Client: How does an antibody cover a site where greasy leucines and isoleucines lie among lysines and exposed backbone groups? My target is a DUF4258 domain-containing protein from Oceanobacillus.

Target: MINIVRQMKMIKKALLNGAIYISDHSKQRMLSRGYQSVDIIRGILSGTINEVQRGFDPVSKADANKFVIEGEDYHGNPIAIVLVESMEGYCLVTTMPPMDKNRFSNVI

Starting Fv: VH: EVQLVESGGGLVQPGGSLRLSCAASGFTVSDDEMTWVRQAPGKGLEWIGYISDDSGSTYYASWAKSRSTISRDTSKNTVYLQMGSLRAEDMAVYYCARRDITDNKLTEAWGQGTTVTVSS VL: AIRMTQSPSSFSASTGDRVTITCQASESTWFNFSWYQQKPGKAPKLLIYYIAFLSSGVPSRFSGSGSGTDFTLTISSLQPEDFATYYCAQFSSSSSRALVFGGGTKVEIK

A model of the two together, with the target as the first chain:
Amino acid sequence: MINIVRQMKMIKKALLNGAIYISDHSKQRMLSRGYQSVDIIRGILSGTINEVQRGFDPVSKADANKFVIEGEDYHGNPIAIVLVESMEGYCLVTTMPPMDKNRFSNVI
Amino acid sequence: EVQLVESGGGLVQPGGSLRLSCAASGFTVSDDEMTWVRQAPGKGLEWIGYISDDSGSTYYASWAKSRSTISRDTSKNTVYLQMGSLRAEDMAVYYCARRDITDNKLTEAWGQGTTVTVSS
Amino acid sequence: AIRMTQSPSSFSASTGDRVTITCQASESTWFNFSWYQQKPGKAPKLLIYYIAFLSSGVPSRFSGSGSGTDFTLTISSLQPEDFATYYCAQFSSSSSRALVFGGGTKVEIK
């Protein structure tokens, strides 16, 4: 069982330690959606885990937890951030407005 | 009040070793990220490595990895840096620093440093 | 390993001036970029973390901005106590998890 409060604390520590990774592809996708780094950082710092999904670590090629975090962007608007466990940290999968929980299960 | 006090500096010989201590008060060293940074005379800041809070995992700069060990002793509330195979370029002021997230804000506390002099 | 290039290496300015210091990273960074201030004989002090977030007790005349590889520290109205050397810093997002500092920018008050 995942302790969501402890898990969110671990994610914030990973942000501190440079252990949240983002691919060039994901960077460009989020910029096209109007998100800047500070939006994602604020979203994580203010966020709570609303959903834990089964995911896949693209580095280890193994099953890994995927976390849907809901918080506020730099301007105070709602934001959802999706992370998957990877490389002793987390890989950013996507960022979007939190409109429908089922939408996030289809985003990798 | 949070305080960090580095000690163990002084004169060392080339090829020798050092063991620096960072004694903490006002917090528990295993609760926060603890980092070592050095600064050679007239030069910039250079990261050495850190020890993580919960797991005690250590991470090092590539230049330091083969000859450095960061450890902690929670009973003495102290973090250590051991470094061997010392050279002239290791002459520096060595700082320890605490990194903490409280109320979703990052703060850092730094010691005043301990000076290592390397000479023949 | 990430290399950080700061500009300028030093300069002089008058009280009240708007001061801009730049830092260019050899690799794009998304999250973990910070600025430090260091006065002679003192330990470094964290000014700005996560690109733009002010550390506790840091005056609002300091601001940070940037994205990708280009980052800026701005002092909107330079004060005499701002005479110091400023360092940018970044945690690598590679498996090494290295913290890398820029070479520093010395700000001298006229």
């Amino acid at each position: 069982m995942i302790n969501i409060v402890r898990q969110m604390k671990m994610i914030k520590k990973a942000l501190l330690n440079g252990a949240i990774y983002i691919s060039d592809h994901s960077k460009q996708r989020m910029l096209s959606r109007g998100y800047q780094s500070v939006d994602i950082i604020r979203g994580i710092l203010s966020g709570t885990i609303n959903e834990v999904q089964r995911g896949f670590d693209p580095v280890s090629k193994a099953d890994a937890n995927k976390f849907v975090i809901e918080g506020e962007d730099y301007h105070g608007n709602p934001i959802a951030i999706v992370l998957v466990e990877s490389m002793e940290g987390y890989c950013l999968v996507t960022t979007m407005p939190p409109m429908d929980k089922n939408r996030f299960s289809n985003v990798i | 009040e949070v305080q960090l006090v580095e000690s163990g500096g002084g004169l060392v010989q080339p090829g020798g070793s050092l063991r620096l201590s960072c004694a903490a008060s006002g917090f528990t060293v295993s609760d926060d990220e603890m980092t070592w940074v050095r600064q050679a005379p007239g030069k910039g800041l250079e990261w050495i490595g850190y020890i993580s809070d919960d797991s005690g995992s250590t991470y090092y700069a590539s230049w330091a990895k083969s000859r450095s060990t960061i450890s902690r002793d929670t009973s003495k509330n102290t973090v250590y840096l051991q470094m061997g195979s010392l050279r002239a370029e290791d002459m520096a002021v060595y700082y320890c620093a605490r990194r903490d997230i409280t109320d979703n804000k990052l703060t850092e506390a730094w010691g005043q440093g301990t000076t290592v002099t390397v000479s023949s | 390993a990430i290399r950080m290039t700061q500009s300028p290496s030093s300069f002089s300015a008058s009280t009240g001036d708007r001061v801009t210091i730049t830092c260019q990273a050899s690799e794009s960074t998304w999250f973990n970029f910070s600025w430090y201030q260091q006065k002679p004989g003192k330990a470094p002090k964290l000014l700005i973390y996560y690109i733009a977030f002010l550390s506790s007790g840091v005056p609002s005349r300091f601001s940070g901005s940037g994205s990708g590889t280009d980052f800026t520290l701005t002092i909107s109205s330079l004060q005499p106590e701002d005479f110091a050397t400023y360092y940018c810093a970044q945690f690598s997002s590679s498996s090494s998890r290295a913290l890398v500092f820029g070479g520093g920018t010395k700000v001298e008050i006229k």

Consultant: It has to bury hydrocarbon while finding partners for the polar groups it takes out of water. Every structure and binding verdict here comes from computation, not measurement. Numbering runs sequentially along each chain, without an antibody scheme.

Initially, light-chain W30, F31, Y50 and F53 cover a patch including target L15, I22, I40 and I41. Heavy-chain CDR-H3 gathers around target L16, while heavy-chain D53 pairs with target K13.

Client: What does heavy-chain R99Y with light-chain S93W+R97H do?

Consultant: This mutant is predicted to bind worse than the start. Heavy-chain Y99 still meets target L16 but loses arginine's hydrogen bond to its backbone. In CDR-L3, tryptophan adds contact with target G18 and Y21, while the shorter histidine gives up the salt bridge and hydrogen bond to target E88.

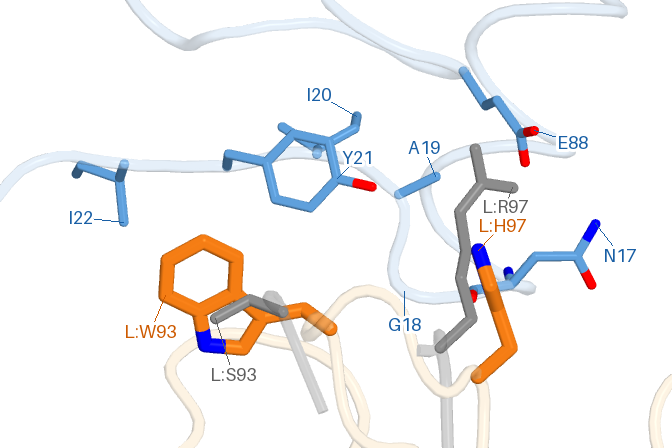
Light-chain S93W+R97H near target G18, Y21 and E88, with old side chains gray, new ones orange and target residues blue. The close-ups each come from a single predicted structure, whose polar contacts are dashed; the text goes by what most predictions agree on, which may be fewer bonds.

Client: And heavy-chain D31E+N104Y with light-chain W30I?

Consultant: It underperforms in silico. Heavy-chain Y104 loses asparagine's hydrogen bonds to target K12 and the L45 backbone. In CDR-L1, isoleucine keeps only target I22 from tryptophan's broad packing surface, though the backbone bond to target S37 survives. Heavy-chain E31 makes no lasting contact.

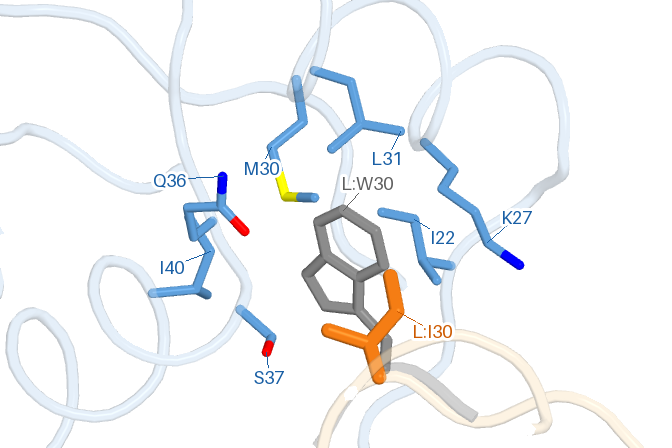
Light-chain W30I beside target I22, K27 and S37.

Client: How about light-chain W30E+F31I?

Consultant: The pair is predicted to destabilize the complex. Glutamate trades broad packing for a salt bridge to target K27 and a hydrogen bond to target S37. Isoleucine loses phenylalanine's reach to target L15 and I40. Either replacement could be responsible.

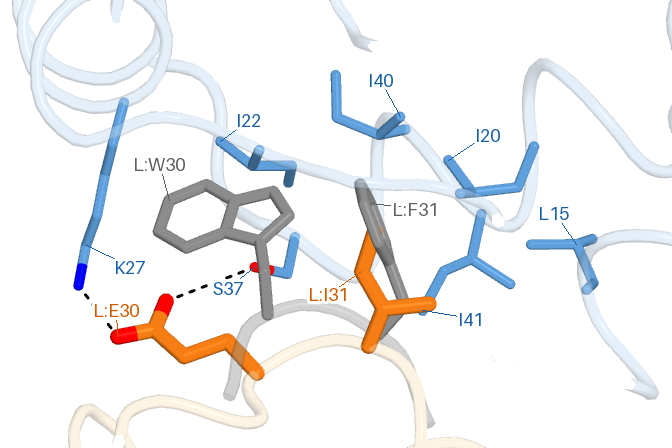
Light-chain W30E+F31I with target L15, K27, S37 and I40.

Client: What of heavy-chain N104G with light-chain F33L?

Consultant: Predicted binding is worse. The pose is too uncertain for reading new contacts, but glycine has no side chain to replace the amide that bonds to target K12 and L45. Light-chain F33 has no persistent partner on the target to begin with.

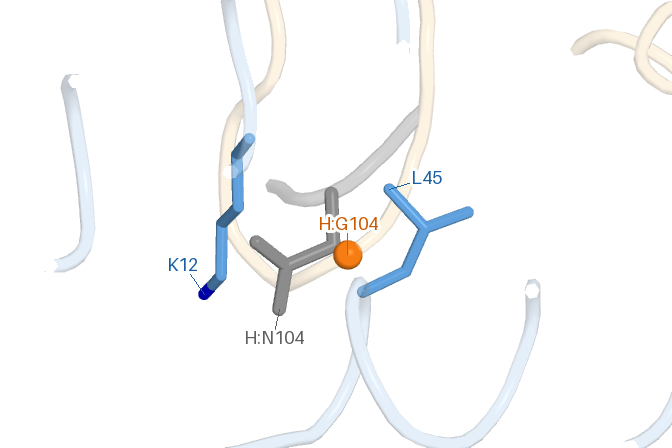
Heavy-chain N104G with target K12 and L45.

Client: Suppose we take light-chain F31L+F91G+S92V?

Consultant: That underperforms the incumbent in silico. Leucine retains only target I41 from the hydrophobic cluster around light-chain F31. In CDR-L3, glycine removes the ring lying against target N17, and valine finds no partner. The lost packing plausibly contributes.

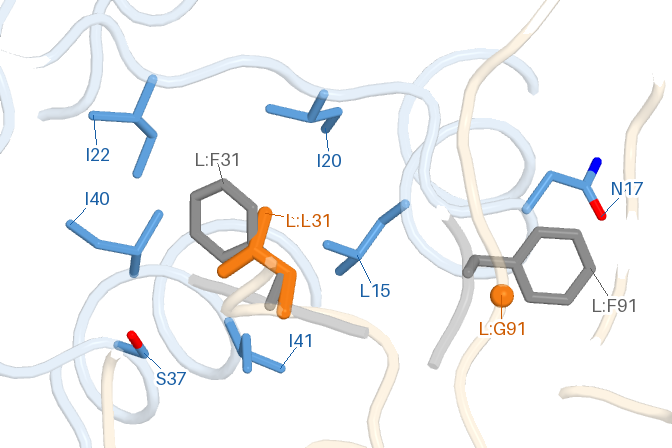
Light-chain F31L+F91G near target L15, N17 and I41.

Client: Heavy-chain R99W+L106K with light-chain W30Q?

Consultant: This combination is predicted to bind worse. Heavy-chain W99 loses the bond to target L16's backbone, although heavy-chain K106 still rests against that leucine. Light-chain Q30 abandons the surface around target I22 and K27, merely grazing target G18.

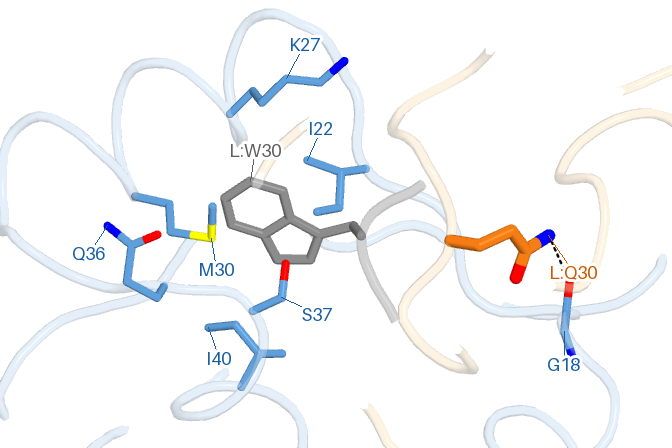
Light-chain W30Q with target G18, I22 and K27.

Client: What happens with heavy-chain D53E and light-chain R97K?

Consultant: Predicted binding is essentially unchanged, so the incumbent stays. Both replacements preserve charge, yet the salt bridges to target K13 and E88 disappear, while heavy-chain I101 gains contact with target L45. Those bridges may be modest contributors here, or their loss may be offset.

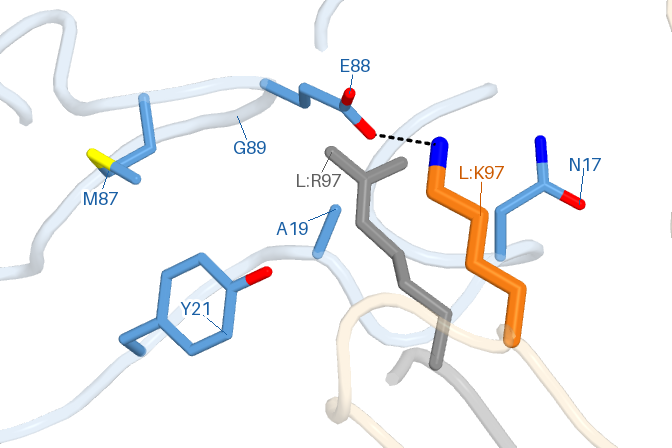
Light-chain R97K near target A19 and E88.

Client: And heavy-chain L106I with light-chain R97Y?

Consultant: In silico, it underperforms. Isoleucine maintains contact with target L16. Tyrosine lies against target A19 and E88 and hydrogen-bonds to the latter, without a salt bridge. Since the previous mutant tolerates losing that bridge, the contacts offer no clear explanation.

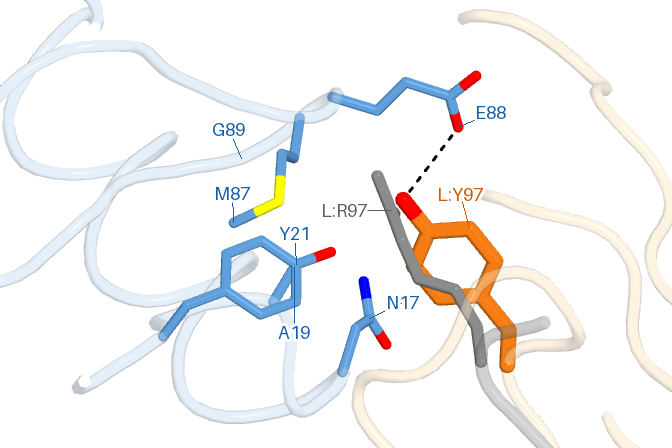
Light-chain R97Y beside target A19 and E88.

Client: How does heavy-chain Y59R+R99F+N104W fare?

Consultant: It is predicted to destabilize the complex, and no reliable pose emerges. Two hydrogen-bonding CDR-H3 side chains become bulky aromatics, which may suit the backbone groups of target L16 and L45 poorly. The original CDR-H2 tyrosine only skims target E88.

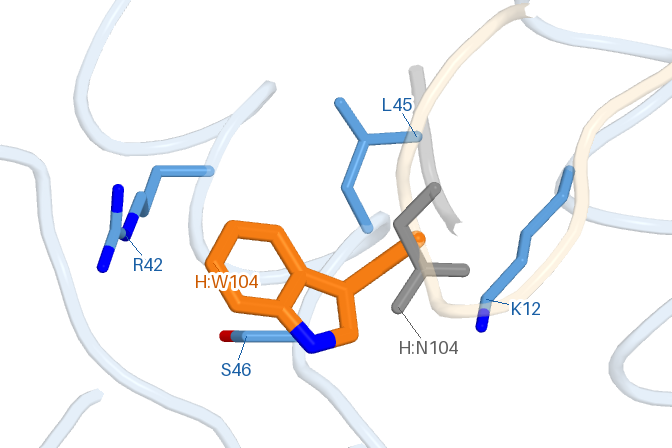
Heavy-chain N104W with target K12, R42 and L45.

Client: And heavy-chain Y50S with light-chain F31N?

Consultant: It comes out about level in silico, leaving the incumbent in place. Serine gives up only a glancing contact with target N17. Asparagine keeps just target I41, but neighboring light-chain W30 shifts from target K27 and L31 onto L15 and I20, bonding to the I20 backbone. The tryptophan may be compensating for the missing ring.

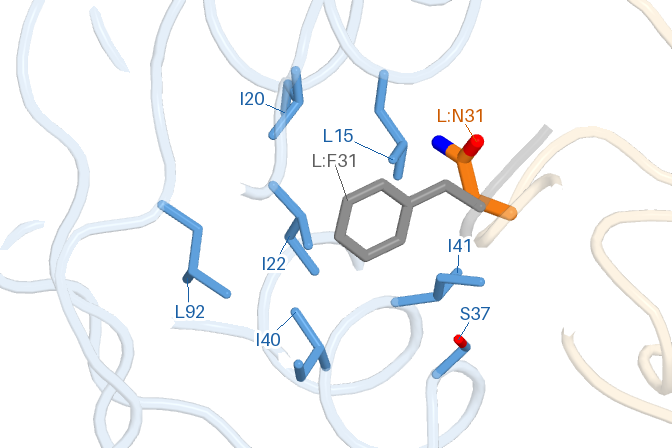
Light-chain F31N among target L15, I20, I22, I40 and I41.

Client: What about light-chain Y50W+F53T?

Consultant: These CDR-L2 replacements give worse predicted binding. Tryptophan covers the same hydrophobic residues as tyrosine but loses the hydrogen bond to target L16's backbone. The small threonine relinquishes phenylalanine's contacts with target V38, I41, R42 and Y74.

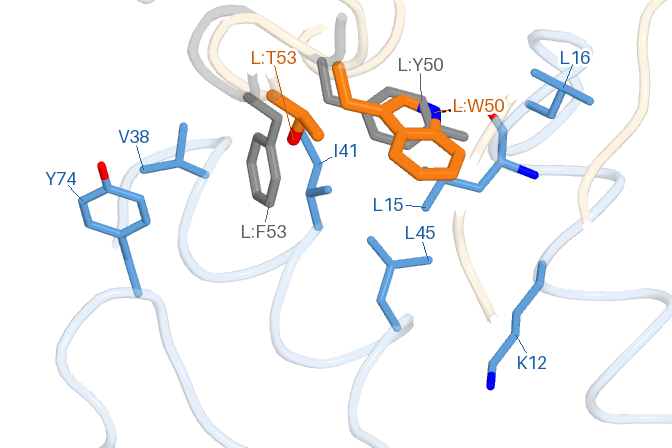
Light-chain Y50W+F53T with target L16, V38, I41 and Y74.

Client: Suppose we take heavy-chain E33D with light-chain T29N+W30E?

Consultant: This mutant is predicted to bind better and becomes the incumbent, with all three replacements carried forward. In CDR-H1, the shorter acid exchanges a hydrogen bond to target N17 for a salt bridge to target K13. Light-chain E30 forms a salt bridge with target K27, rests against I22, and bonds to S37 through both backbone and side chain. Light-chain N29 only brushes target G18 and I20, and light-chain R97 loses its bridge to target E88.

Pairing acids with two target lysines plausibly helps. Unlike the earlier light-chain W30E mutant, this one retains F31, which may supply the packing that glutamate needs beside it. No replacement can take the credit alone.

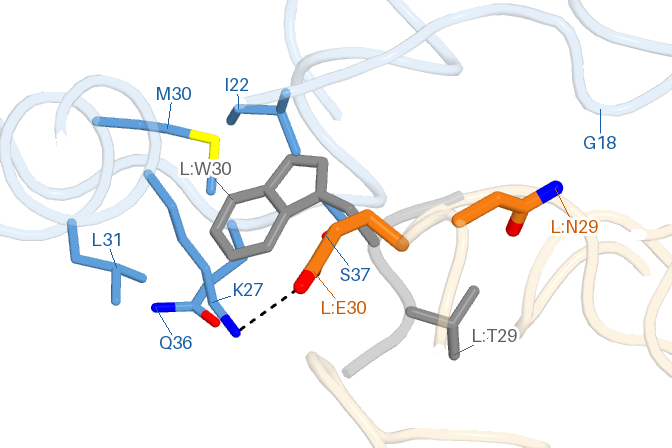
Light-chain T29N+W30E near target G18, I22, K27 and S37.

Client: From there, what does heavy-chain D33W with light-chain E30Y do?

Consultant: It is predicted to bind far worse. Both rings find surfaces, tryptophan at target N17 and tyrosine at target I22, K27, M30 and S37. However, the acids' salt bridges to target K13 and K27 vanish, along with the hydrogen bonds to S37. Extra packing seems a poor substitute for those polar pairings.

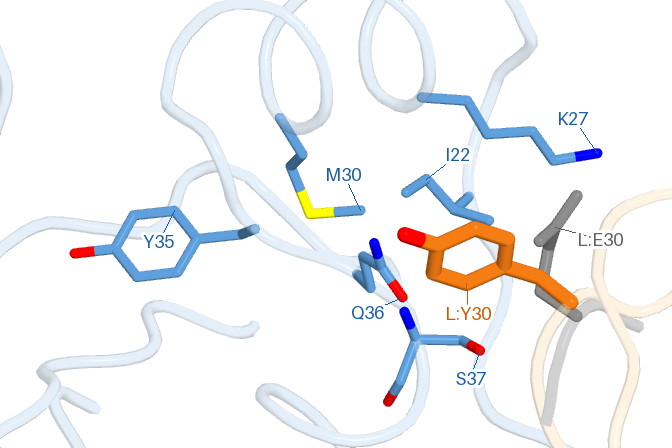
Light-chain E30Y with target I22, K27, M30 and S37.

Client: How about light-chain N29F+F53V?

Consultant: The pair is predicted to destabilize the complex severely. Light-chain F29 spreads over target I22, K27 and their neighbors, while light-chain E30 loses its packing there, suggesting competition for one surface. Valine also forfeits phenylalanine's contacts with target I41, R42, L45 and Y74. A large new contact need not repay what is lost around it.

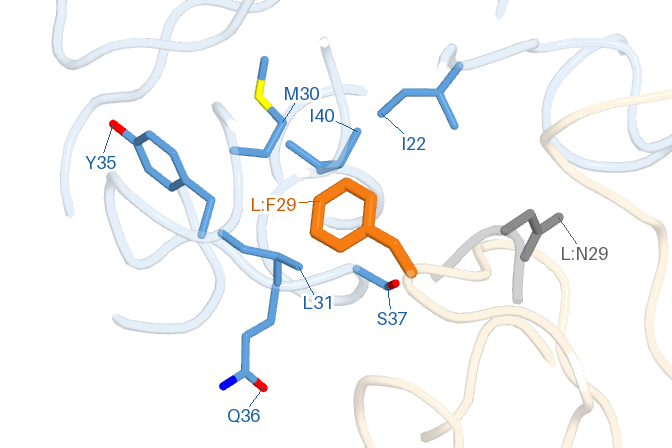
Light-chain N29F near target I22, M30, L31 and I40, with the old binder laid onto the new pose.

Client: And heavy-chain D33E with light-chain N29T+E30S?

Consultant: It underperforms the incumbent by a wide margin in silico. The first two replacements restore starting residues, and heavy-chain E33 fails to keep the bridge to target K13. Neither light-chain T29 nor S30 holds on to the target. Serine offers neither glutamate's charge nor tryptophan's surface, which probably contributes.

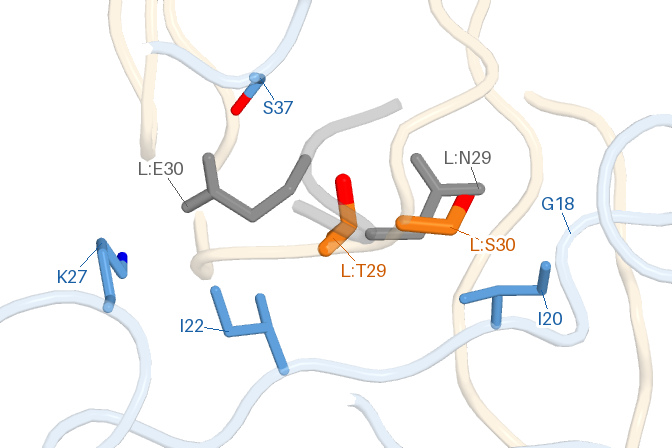
Light-chain N29T+E30S beside target I22, K27 and S37.

Client: What happens with heavy-chain D53Q+N104E?

Consultant: Predicted binding is worse. Neutral glutamine still touches target K13 but cannot form a salt bridge. Glutamate gains one with target R42, yet drops asparagine's hydrogen bonds to target K12 and the L45 backbone. A carboxylate cannot donate a hydrogen bond as an amide does, and the new charge pair apparently does not cover the combined losses.

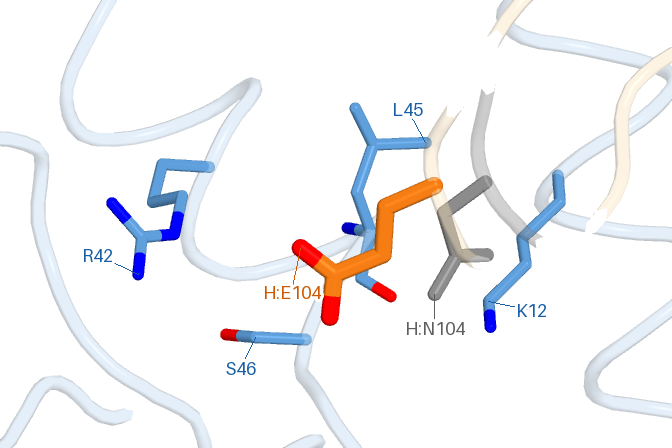
Heavy-chain N104E with target K12, R42, L45 and S46.

Client: Heavy-chain D53A with light-chain E30N?

Consultant: This one is predicted to bind much worse. Alanine loses the bridge to target K13, and asparagine lets go of target I22, K27 and S37, only skimming G18. Removing an acid from beside each lysine is a likely cause, though the two effects cannot be separated.

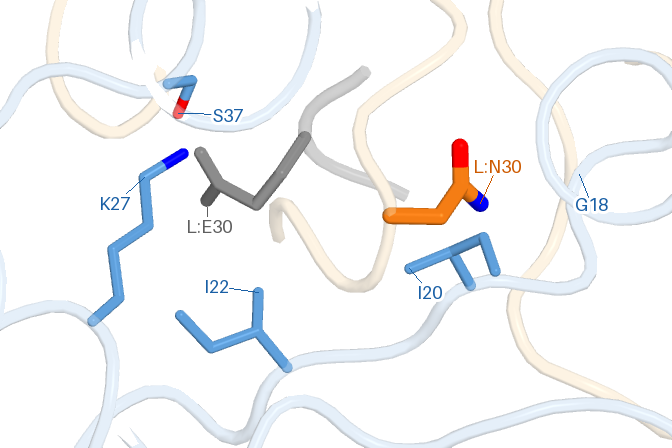
Light-chain E30N near target G18, I22, K27 and S37.

Client: How does heavy-chain I101Y with light-chain R97P fare?

Consultant: It outperforms the incumbent in silico, and both replacements are kept. In CDR-H3, tyrosine settles against target L16, which isoleucine only grazes in the preceding incumbent. Proline makes no lasting target contact, but the arginine it replaces is by now barely engaged. Nearby, light-chain S92 and S93 gain hydrogen bonds to the backbone of target G18 and N17, respectively. Proline may hold CDR-L3 in a suitable shape, although either replacement could account for the gain.

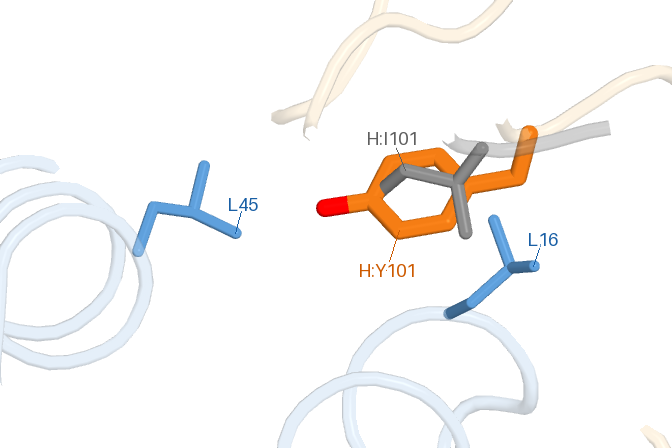
Heavy-chain I101Y with target L16 and L45.

Client: Which design comes out best overall?

Consultant: That mutant, carrying heavy-chain E33D+I101Y and light-chain T29N+W30E+R97P. It is predicted to bind far better than the start, with moderate confidence in the modelled interface.

Final Fv: VH: EVQLVESGGGLVQPGGSLRLSCAASGFTVSDDDMTWVRQAPGKGLEWIGYISDDSGSTYYASWAKSRSTISRDTSKNTVYLQMGSLRAEDMAVYYCARRDYTDNKLTEAWGQGTTVTVSS VL: AIRMTQSPSSFSASTGDRVTITCQASESNEFNFSWYQQKPGKAPKLLIYYIAFLSSGVPSRFSGSGSGTDFTLTISSLQPEDFATYYCAQFSSSSSPALVFGGGTKVEIK

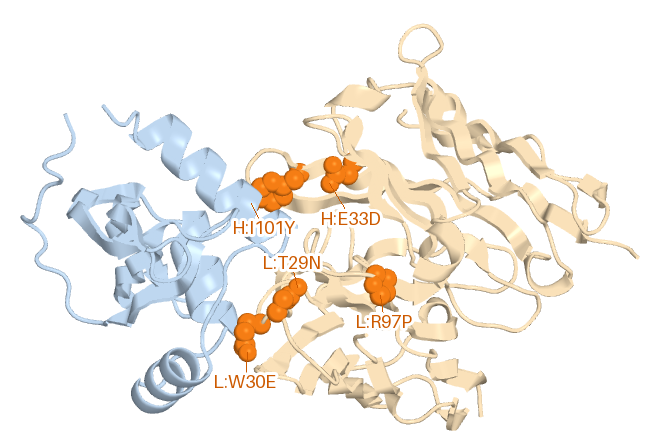
The whole final complex, with the target pale blue, the binder pale orange and side chains that differ from the start as orange spheres.

Client: So what does this target want from a binder?

Consultant: The predictions favor an aromatic core of light-chain F31, Y50 and F53 over target L15, I40, I41 and L45, with heavy-chain Y101 and L106 against target L16. Around it they favor acids facing lysines: light-chain E30 at target K27, and heavy-chain D53 at target K13. Heavy-chain D33 also reaches that lysine when introduced, though the bridge is not among the final contacts.

They also favor hydrogen-bond partners for the target's exposed backbone, supplied by heavy-chain R99 and N104 and light-chain N32, Y50, S92 and S93, perhaps helped by light-chain P97.

They disfavor aromatics at heavy-chain 99 or 104, small side chains at light-chain 53, neutral replacements for light-chain E30, and shrinking light-chain F31 unless a neighbor fills in. Because every mutant combines replacements, each of these preferences remains an inference.